Nanobody design against a Bacillota thioesterase-like domain

The target is a fluoroacetyl-CoA-specific thioesterase-like domain-containing protein from Bacillota.

Target sequence: MNMMNKYVDLEKVVEESGLASTMKSGSLAVLATPQLAAWMEETACACIGQANDLTVEPEEQEAMTSVGTKLNLDHLKASPLGATIKVRATLTKVDGRKMEFWCEAWQGNDLIGQASHTRVMVDAAKFVNKTYGFKQ

Starting nanobody, numbered sequentially along the chain: QVQLQESGGGLVQPGGSLRLSCAASGDVDSIKRVGWYRQSPGKQRELVATIDNSGEAHHVYSVKGRFTISRENAKNAWYLQMNSLKPEDTGVYYCHATRYLEPSSWGQGTQVTVSS

Co-folded model of the target and the binder:
């Protein structure tokens, strides 16, 4: 059973599109904090796909997704263009449809970022329809 | 500069308890967060629990309810209380200290073996 101690790693490369100067989250040509945040959310989403042991019909599994509700990120060290970053999301709590993660970003053995992150499982169609309100 | 020294590992039977300690020296006031990591044979080093200066703690799902990370009020020692130990918990446990905009620090590790 692999779901206990469940974590996922994704490898990312700092590209020009993810630099603070490009994303307008700062003036320096280094990995942007919002790009790191997006990678952490992506990795947590991947972890949810592996952590879900609930038996659901295939149609309902495809219709379910998660939405982020909290991300508390410490961006501890700058990373240059071209750096390889390992992003890990580790499951820390499950409470019904609410899941909590500890996210880490490593450049080699150096921790360059960490975050607590909360996601909630939702029906994708219902969530989007409610958000737009006026569209059916 | 921050130096970390772990202690409290050992051999224990399943169901037993151990308390790991991490003592910090050097620029201890610069420590932002401490985490315990473990490395089991043939596996990657993985997070077990982490705690910040405000006392906010996070534990990985598999140890929740069994392990508790804590810190001493003087902010120079951290602990991992490990109860209801299982063979799966066997590994080398490392203390890790993060600092804002400075290199982080690892301890040398302490062996925990859960076996009859």
């Amino acid at each position: 059973m692999n779901m206990m101690n469940k974590y996922v790693d994704l490898e990312k490369v700092v590209e020009e599109s993810g630099l603070a100067s490009t994303m307008k989250s700062g003036s320096l040509a280094v990995l942007a904090t919002p790009q790191l945040a997006a990678w952490m959310e992506e990795t947590a989403c991947a972890c949810i796909g592996q952590a879900n042991d609930l038996t659901v019909e295939p149609e309902e599994q495809e219709a379910m997704t998660s939405v982020g509700t909290k991300l508390n990120l410490d961006h501890l060290k700058a990373s240059p263009l071209g750096a390889t970053i390992k992003v890990r999301a580790t499951l820390t709590k499950v409470d019904g449809r609410k899941m909590e993660f500890w996210c880490e970003a490593w450049q080699g053995n150096d921790l360059i970022g960490q975050a607590s992150h909360t996601r909630v499982m939702v029906d994708a169609a219902k969530f989007v329809n409610k958000t737009y309100g006026f569209k059916q | 500069q921050v130096q970390l020294q772990e202690s409290g590992g050992g051999l224990v039977q399943p169901g037993g308890s151990l308390r790991l300690s991490c003592a910090a020296s050097g620029d201890v006031d610069s420590i932002k967060r401490v985490g315990w990591y473990r490395q089991s044979p043939g596996k990657q080093r993985e997070l077990v629990a982490t705690i910040d200066n405000s006392g906010e703690a996070h534990h990985v799902y598999s140890v929740k309810g069994r392990f508790t990370i804590s810190r001493e009020n003087a902010k120079n020692a951290w602990y991992l209380q490990m109860n209801s130990l299982k063979p799966e918990d066997t590994g080398v446990y490392y203390c890790h200290a993060t600092r804002y905009l400075e290199p982080s620090s690892w301890g040398q590790g302490t062996q925990v073996t859960v076996s009859s």

All structures and binding outcomes here are computed predictions, not measurements.

If the binder takes on alanine in place of Glu102 in CDR3, its predicted engagement with the target is greatly enhanced. Neither side chain makes steady contact, but the pose shifts. The binder's Glu46 gains a salt bridge to target Arg88, and its Arg45 and Tyr61 settle against target Trp106 and Lys6. Hydrogen bonds to target Glu104 and Arg88 are lost, as is a contact with target Trp102. Removing a negative charge may suit a face that carries several acidic residues, or alanine may reshape the loop. This mutant becomes the working design.

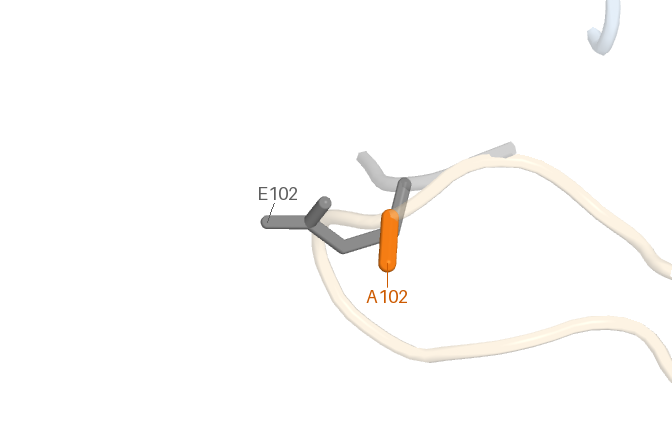
Alanine (orange) in place of Glu102 (gray), with the old binder laid onto the new pose and no target residue, blue in these close-ups, near enough to draw. These views use one predicted model apiece and draw its polar contacts as dashes; only those that persist from model to model count as bonds in the text.

In models of the complex, the mutant with proline in place of Arg33 in CDR1 and arginine in place of Ser104 in CDR3 binds far less favorably than the working design. No reliable pose emerges. Arg33 had rested on target Trp102, and Ser104 had grazed target Leu76. Proline may distort its loop and arginine may crowd the leucine, but the effects cannot be separated.

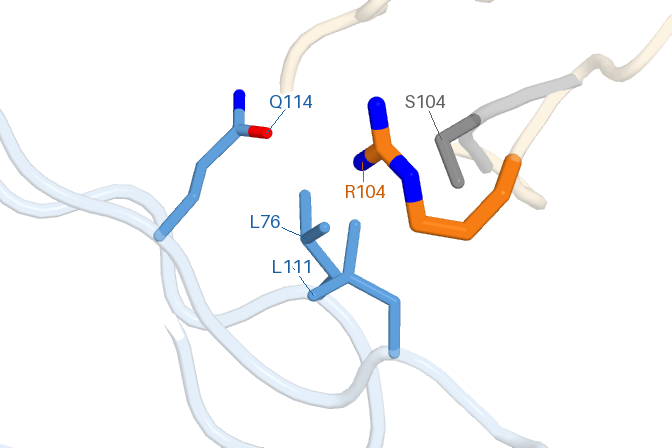
Arginine in place of Ser104, laid onto the earlier pose, with target Leu76, Leu111 and Gln114.

With histidine in place of Lys32 in CDR1, affinity will probably decrease. The lysine's salt bridge to target Asp74 becomes a hydrogen bond, and the pose shifts, regaining the hydrogen bonds to target Glu104 and Arg88 but losing the Arg88 salt bridge. Shorter and mostly neutral, histidine seems a poorer partner for this aspartate.

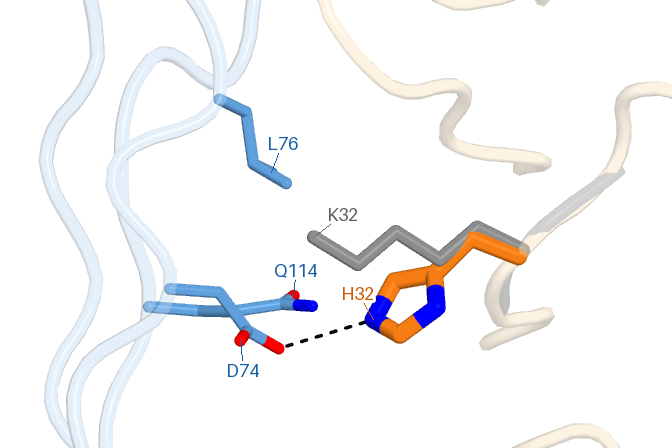
Histidine in place of Lys32, with the old binder laid onto the new pose, beside target Asp74, Leu76 and Gln114.

Comparing phenylalanine in place of His59 in CDR2 with the working design, the predicted advantage goes to the mutant. Either ring only brushes target Thr92. Nearby, the binder's Ser62 gains a hydrogen bond to target Asn5, while its Tyr61 leaves target Lys6. The benefit may be indirect, with a nonpolar ring steadying this stretch of the binder. Phe59 joins the working design.

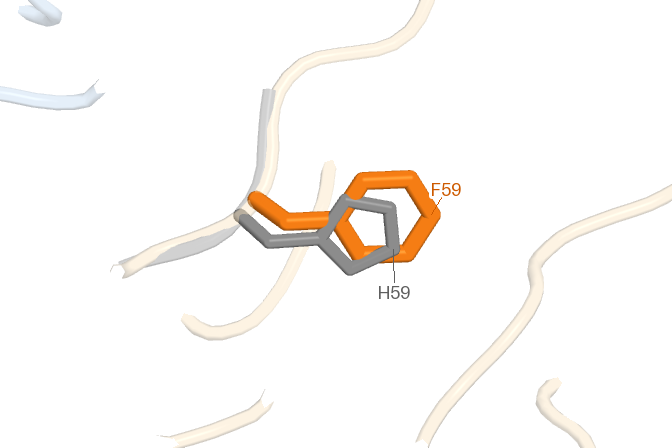
Phenylalanine in place of His59, with no target residue near enough to draw.

If the binder takes on arginine in place of Lys32, its engagement will likely be impaired. The salt bridge to target Asp74 survives, but the binder's Thr98 no longer lies against that aspartate. Charge alone is evidently not enough, and lysine's slim, flexible tip may fit better than either arginine's broad head or histidine's ring.

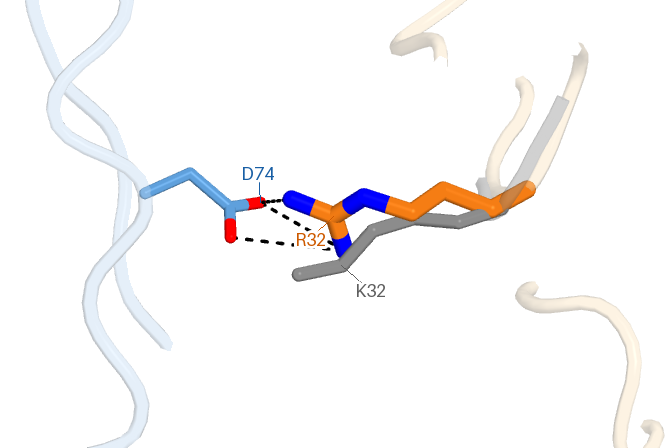
Arginine in place of Lys32, beside target Asp74.

In the modelled complex, the mutant with valine in place of Ile31 in CDR1 binds about as favorably as the working design. Neither residue holds a steady contact, so trimming one carbon understandably matters little, although the binder's His96 now meets target Leu111 more closely. Ile31 stays.

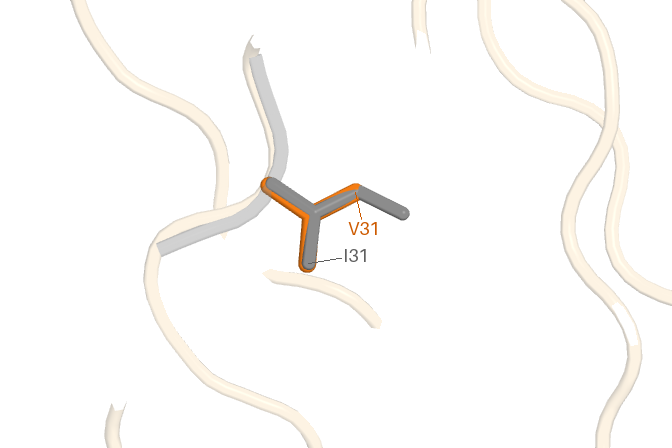
Valine in place of Ile31, with no target residue near enough to draw.

With tryptophan in place of His58 in CDR2, affinity will probably fall sharply. The histidine lightly touches target Thr92 and Ser116, whereas the mutant has no dependable placement on the target. Light contact need not mean spare room, and the double ring is plausibly too large here.

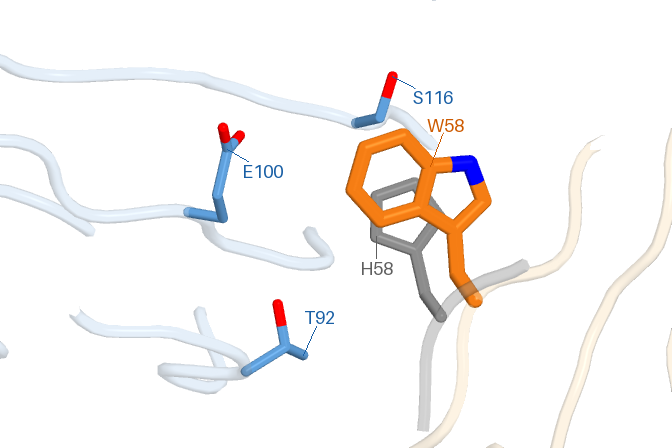
Tryptophan in place of His58, with target Thr92, Glu100 and Ser116.

Between the working design and a mutant with methionine in place of Val34 in CDR1 and glutamate in place of Ala102, predicted binding strongly favors the working design. Neither original residue has steady target contact, yet the mutant cannot be placed with confidence. Restoring glutamate undoes an earlier gain, and methionine may disturb the binder's own packing, though its share is unknown.

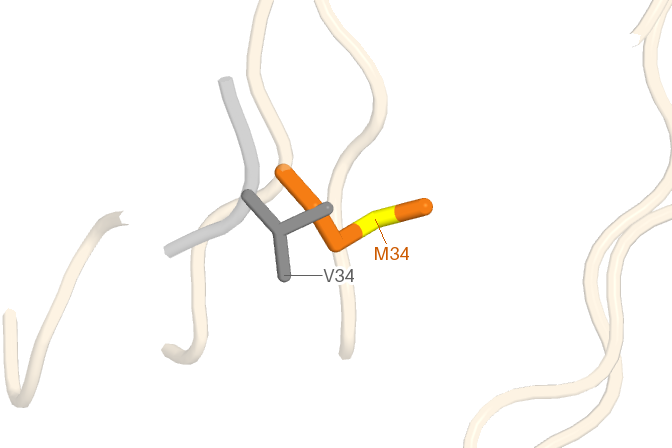
Methionine in place of Val34, with no target residue near enough to draw.

If the binder takes on proline in place of Arg33 and glutamate in place of Thr50 in CDR2, its engagement will likely be severely impaired. Both original residues lie against target Trp102, and without them no convincing pose forms. Proline removes a long side chain from that ring, while glutamate brings a negative charge beside it. Either could be responsible.

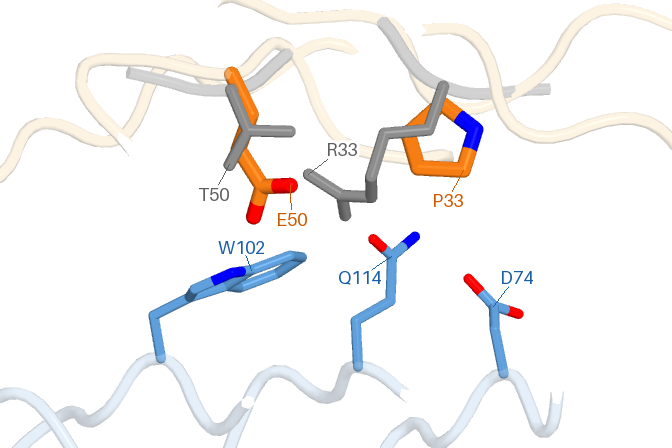
Glutamate in place of Thr50 and proline in place of Arg33, laid onto the earlier pose, with target Asp74, Trp102 and Gln114.

In models, the mutant with tyrosine in place of Thr50 binds far less favorably than the working design. Tyrosine still meets target Trp102, but the binder's Tyr37 comes off target Trp106 and the salt bridge to target Arg88 disappears. A new contact between binder Lys32 and target Asp74 does not compensate. The larger side chain may prop the two surfaces apart.

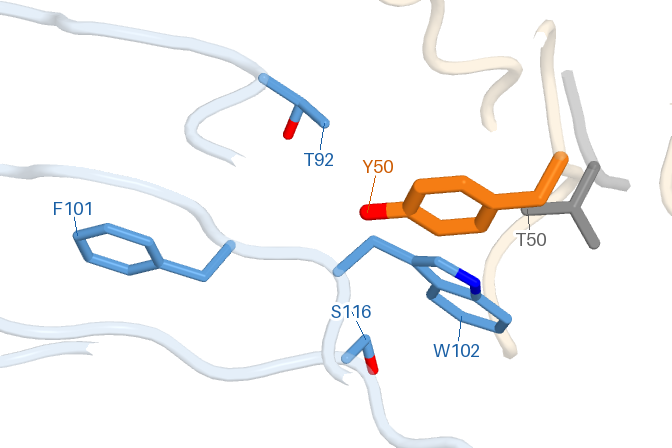
Tyrosine in place of Thr50, with target Thr92, Phe101, Trp102 and Ser116.

With threonine in place of Ser104, affinity will probably drop steeply. The added methyl group turns a glancing contact with target Leu76 into a firm one. However, the salt bridge to target Arg88 goes, and the binder's Tyr61 loses its contact with target Leu91 and its hydrogen bond to the backbone of target Val94. A little local bulk appears to unsettle distant contacts.

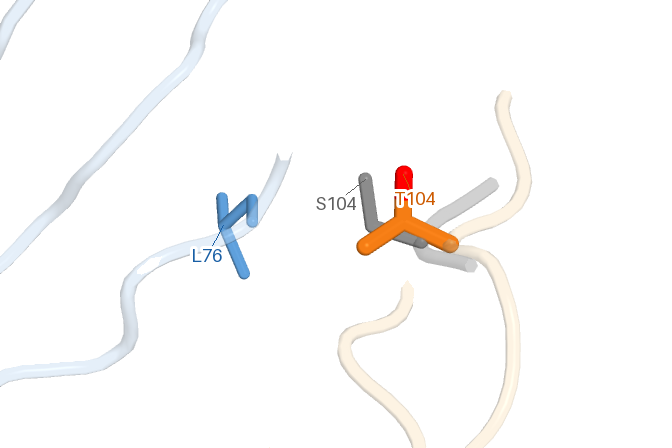
Threonine in place of Ser104, beside target Leu76.

Weighing valine in place of His96 in CDR3 against the working design, the working design has a large predicted advantage. Histidine skims target Leu76, Leu111 and Gln114, while valine makes no steady contact. The pose shifts, regaining hydrogen bonds to target Glu104 and Arg88 but losing the Arg88 salt bridge and hydrogen bonds to the target backbone at Thr92 and Val94. The histidine ring may help seat the binder despite its light touch.

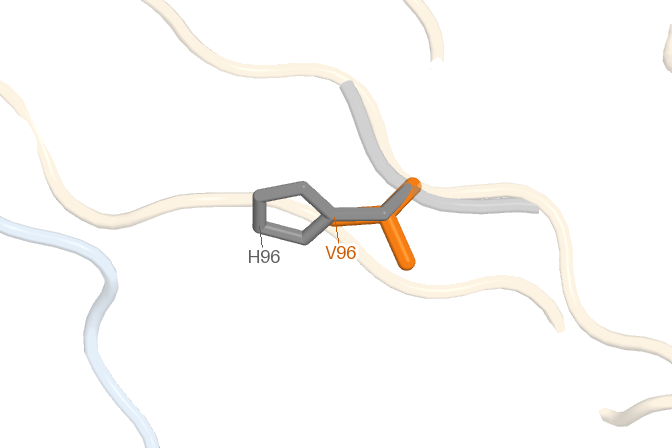
Valine in place of His96, with the old binder laid onto the new pose and no target residue near enough to draw.

If the binder takes on serine in place of His96 and tyrosine in place of Thr98, both in CDR3, its engagement will likely be much weaker. No trustworthy pose remains. Thr98 had sat against target Asp74 and hydrogen-bonded to target Gln114. Tyrosine may be too large for that spot, though losing the histidine could be enough by itself.

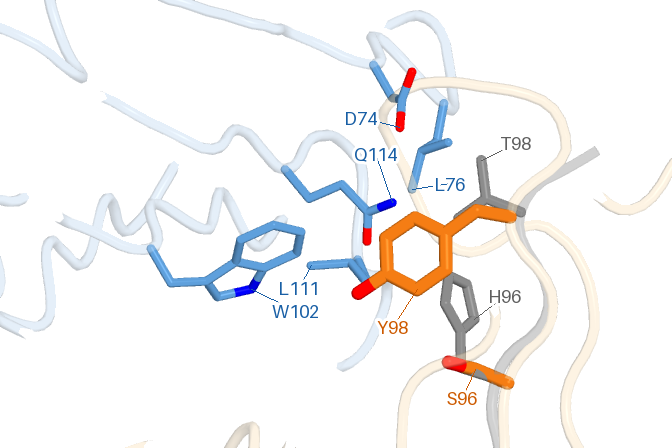
Tyrosine in place of Thr98 and serine in place of His96, laid onto the earlier pose, with target Asp74, Leu76, Trp102, Leu111 and Gln114.

In the modelled complex, the mutant with isoleucine in place of Thr98 binds far less favorably than the working design. Isoleucine leans on target Leu76 and Gln114, but gives up the hydrogen bond to Gln114 and the contact with target Asp74. The salt bridge to target Arg88 also goes. Extra nonpolar bulk seems ill suited to this partly polar patch.

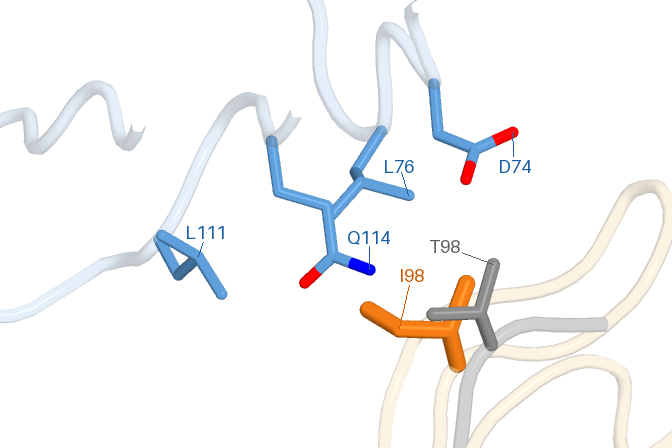
Isoleucine in place of Thr98, with target Asp74, Leu76, Leu111 and Gln114.

With leucine in place of Phe59 and glycine in place of Thr98, affinity will probably stay about the same. Leucine grazes target Thr92 as phenylalanine did, and glycine only brushes target Leu111. The pose shifts: binder Arg33 leaves target Trp102 for Leu111 and a hydrogen bond to Gln114, while binder Lys32 trades its salt bridge for contact with target Leu76. Glycine may leave room for this compensation, although the two changes could be offsetting each other. Neither is kept.

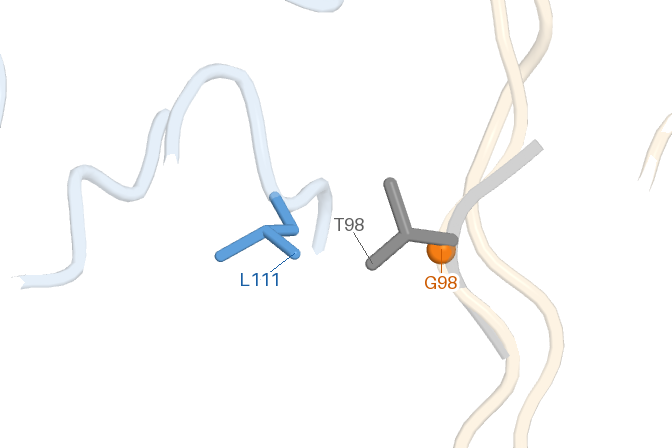
Glycine in place of Thr98, with the old binder laid onto the new pose, beside target Leu111.

Setting histidine in place of Phe59 and threonine in place of Ser104 against the working design, the predicted advantage lies with the working design. Histidine only skims target Thr92, and threonine again presses on target Leu76. The binder's Tyr61 regains target Lys6 but loses Met3, Lys93 and the hydrogen bond to Val94. The setback is smaller than with threonine alone, which the contacts do not explain.

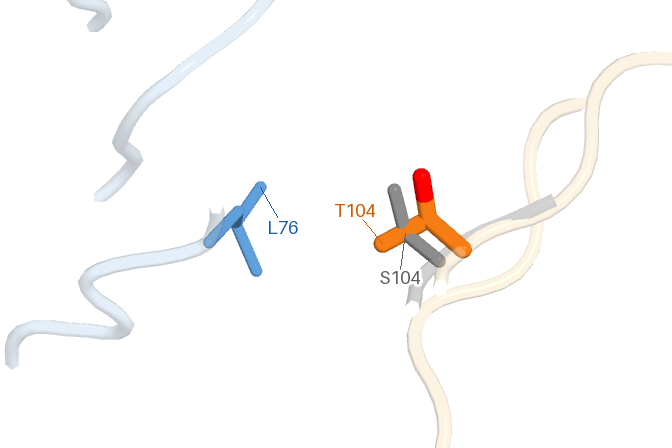
Threonine in place of Ser104, shown with target Leu76.

If the binder takes on glutamate in place of Thr50 and isoleucine in place of His96, its engagement will likely suffer badly. The mutant finds no credible pose. It puts a charge where threonine met target Trp102 and removes the ring that skimmed target Leu76, Leu111 and Gln114. Both positions have been sensitive in single mutants, so neither change can take the blame alone.

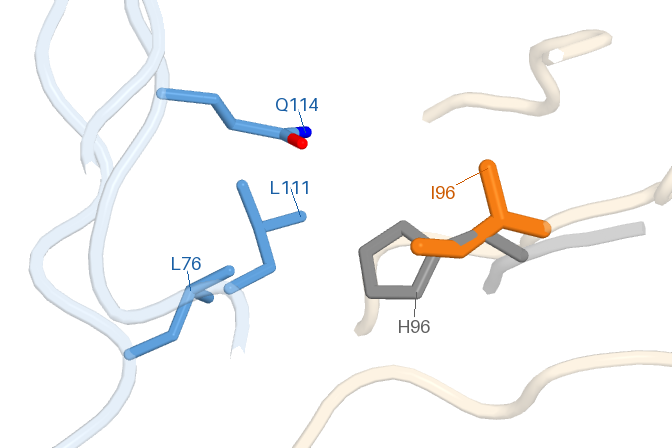
Isoleucine in place of His96, with target Leu76, Leu111 and Gln114.

In models, the mutant with glycine in place of Thr50 and arginine in place of Tyr100 in CDR3 binds more favorably than the working design. Glycine only grazes target Trp102, and position 100 has no steady contact before or after. The binder's Arg33 gains a salt bridge to target Asp74 and hydrogen bonds to the side chain and backbone of target Asn72. The salt bridge to target Arg88 is lost, as are binder Tyr61's contacts with target Met3 and Lys93. Glycine may relieve crowding and arginine may complement the acidic surface, but neither is tested alone. Both are carried forward.

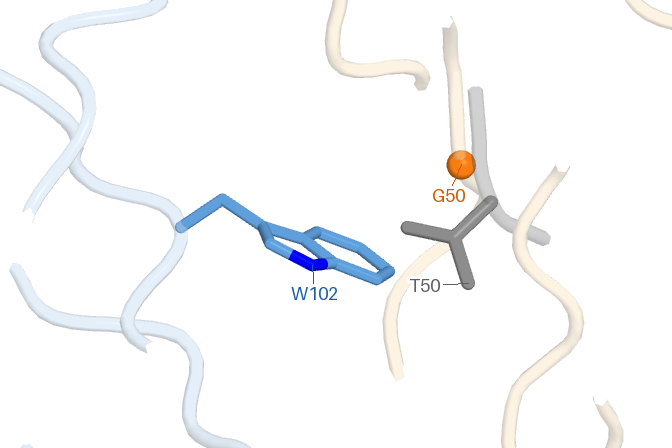
Glycine in place of Thr50, beside target Trp102.

This is the best design overall. It carries Gly50, Phe59, Arg100 and Ala102, has a confidently modelled interface, and is predicted to bind far better than the starting nanobody.

Final sequence: QVQLQESGGGLVQPGGSLRLSCAASGDVDSIKRVGWYRQSPGKQRELVAGIDNSGEAHFVYSVKGRFTISRENAKNAWYLQMNSLKPEDTGVYYCHATRRLAPSSWGQGTQVTVSS

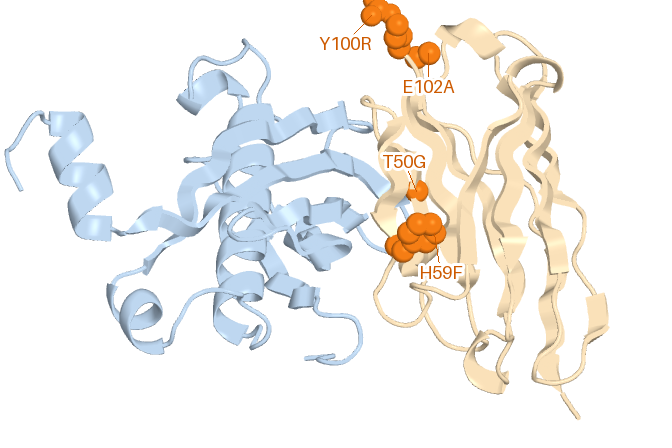
The final complex, with the target pale blue, the binder pale orange and the side chains that differ from the start as orange spheres.

The predictions favor a binder that covers the target's strands with both loops and framework. Around target Asn72, Asp74 and Gln114, they favor positive charges and hydrogen-bond donors, supplied by binder Lys32, Arg33, Asn53 and Thr98. Lysine is preferred at position 32 over arginine or histidine. Target Trp102 takes contacts from binder Tyr37, Leu47 and His58, while target Trp106 and Leu111 together take the binder's Tyr37, His96 and Trp106. The binder's Val60, Tyr61, Ser62 and Lys64 add packing and hydrogen bonds around target Asn5, Lys6, Leu91 and Thr92. The salt bridge to target Arg88 vanishes in several weaker mutants, but the best design also does without it.

Elsewhere on the binder, the models favor a small residue at position 50, histidine at 58 and 96, phenylalanine at 59, a small polar residue at 98, serine at 104 and alanine over glutamate at 102. They argue against added bulk at 50, 58, 98 and 104, even where it creates a new contact. Proline at 33 and glutamate at 50 also look risky, though each appears only in paired changes. Positions with little or no direct contact deserve attention too, since the largest predicted gain comes from one of them.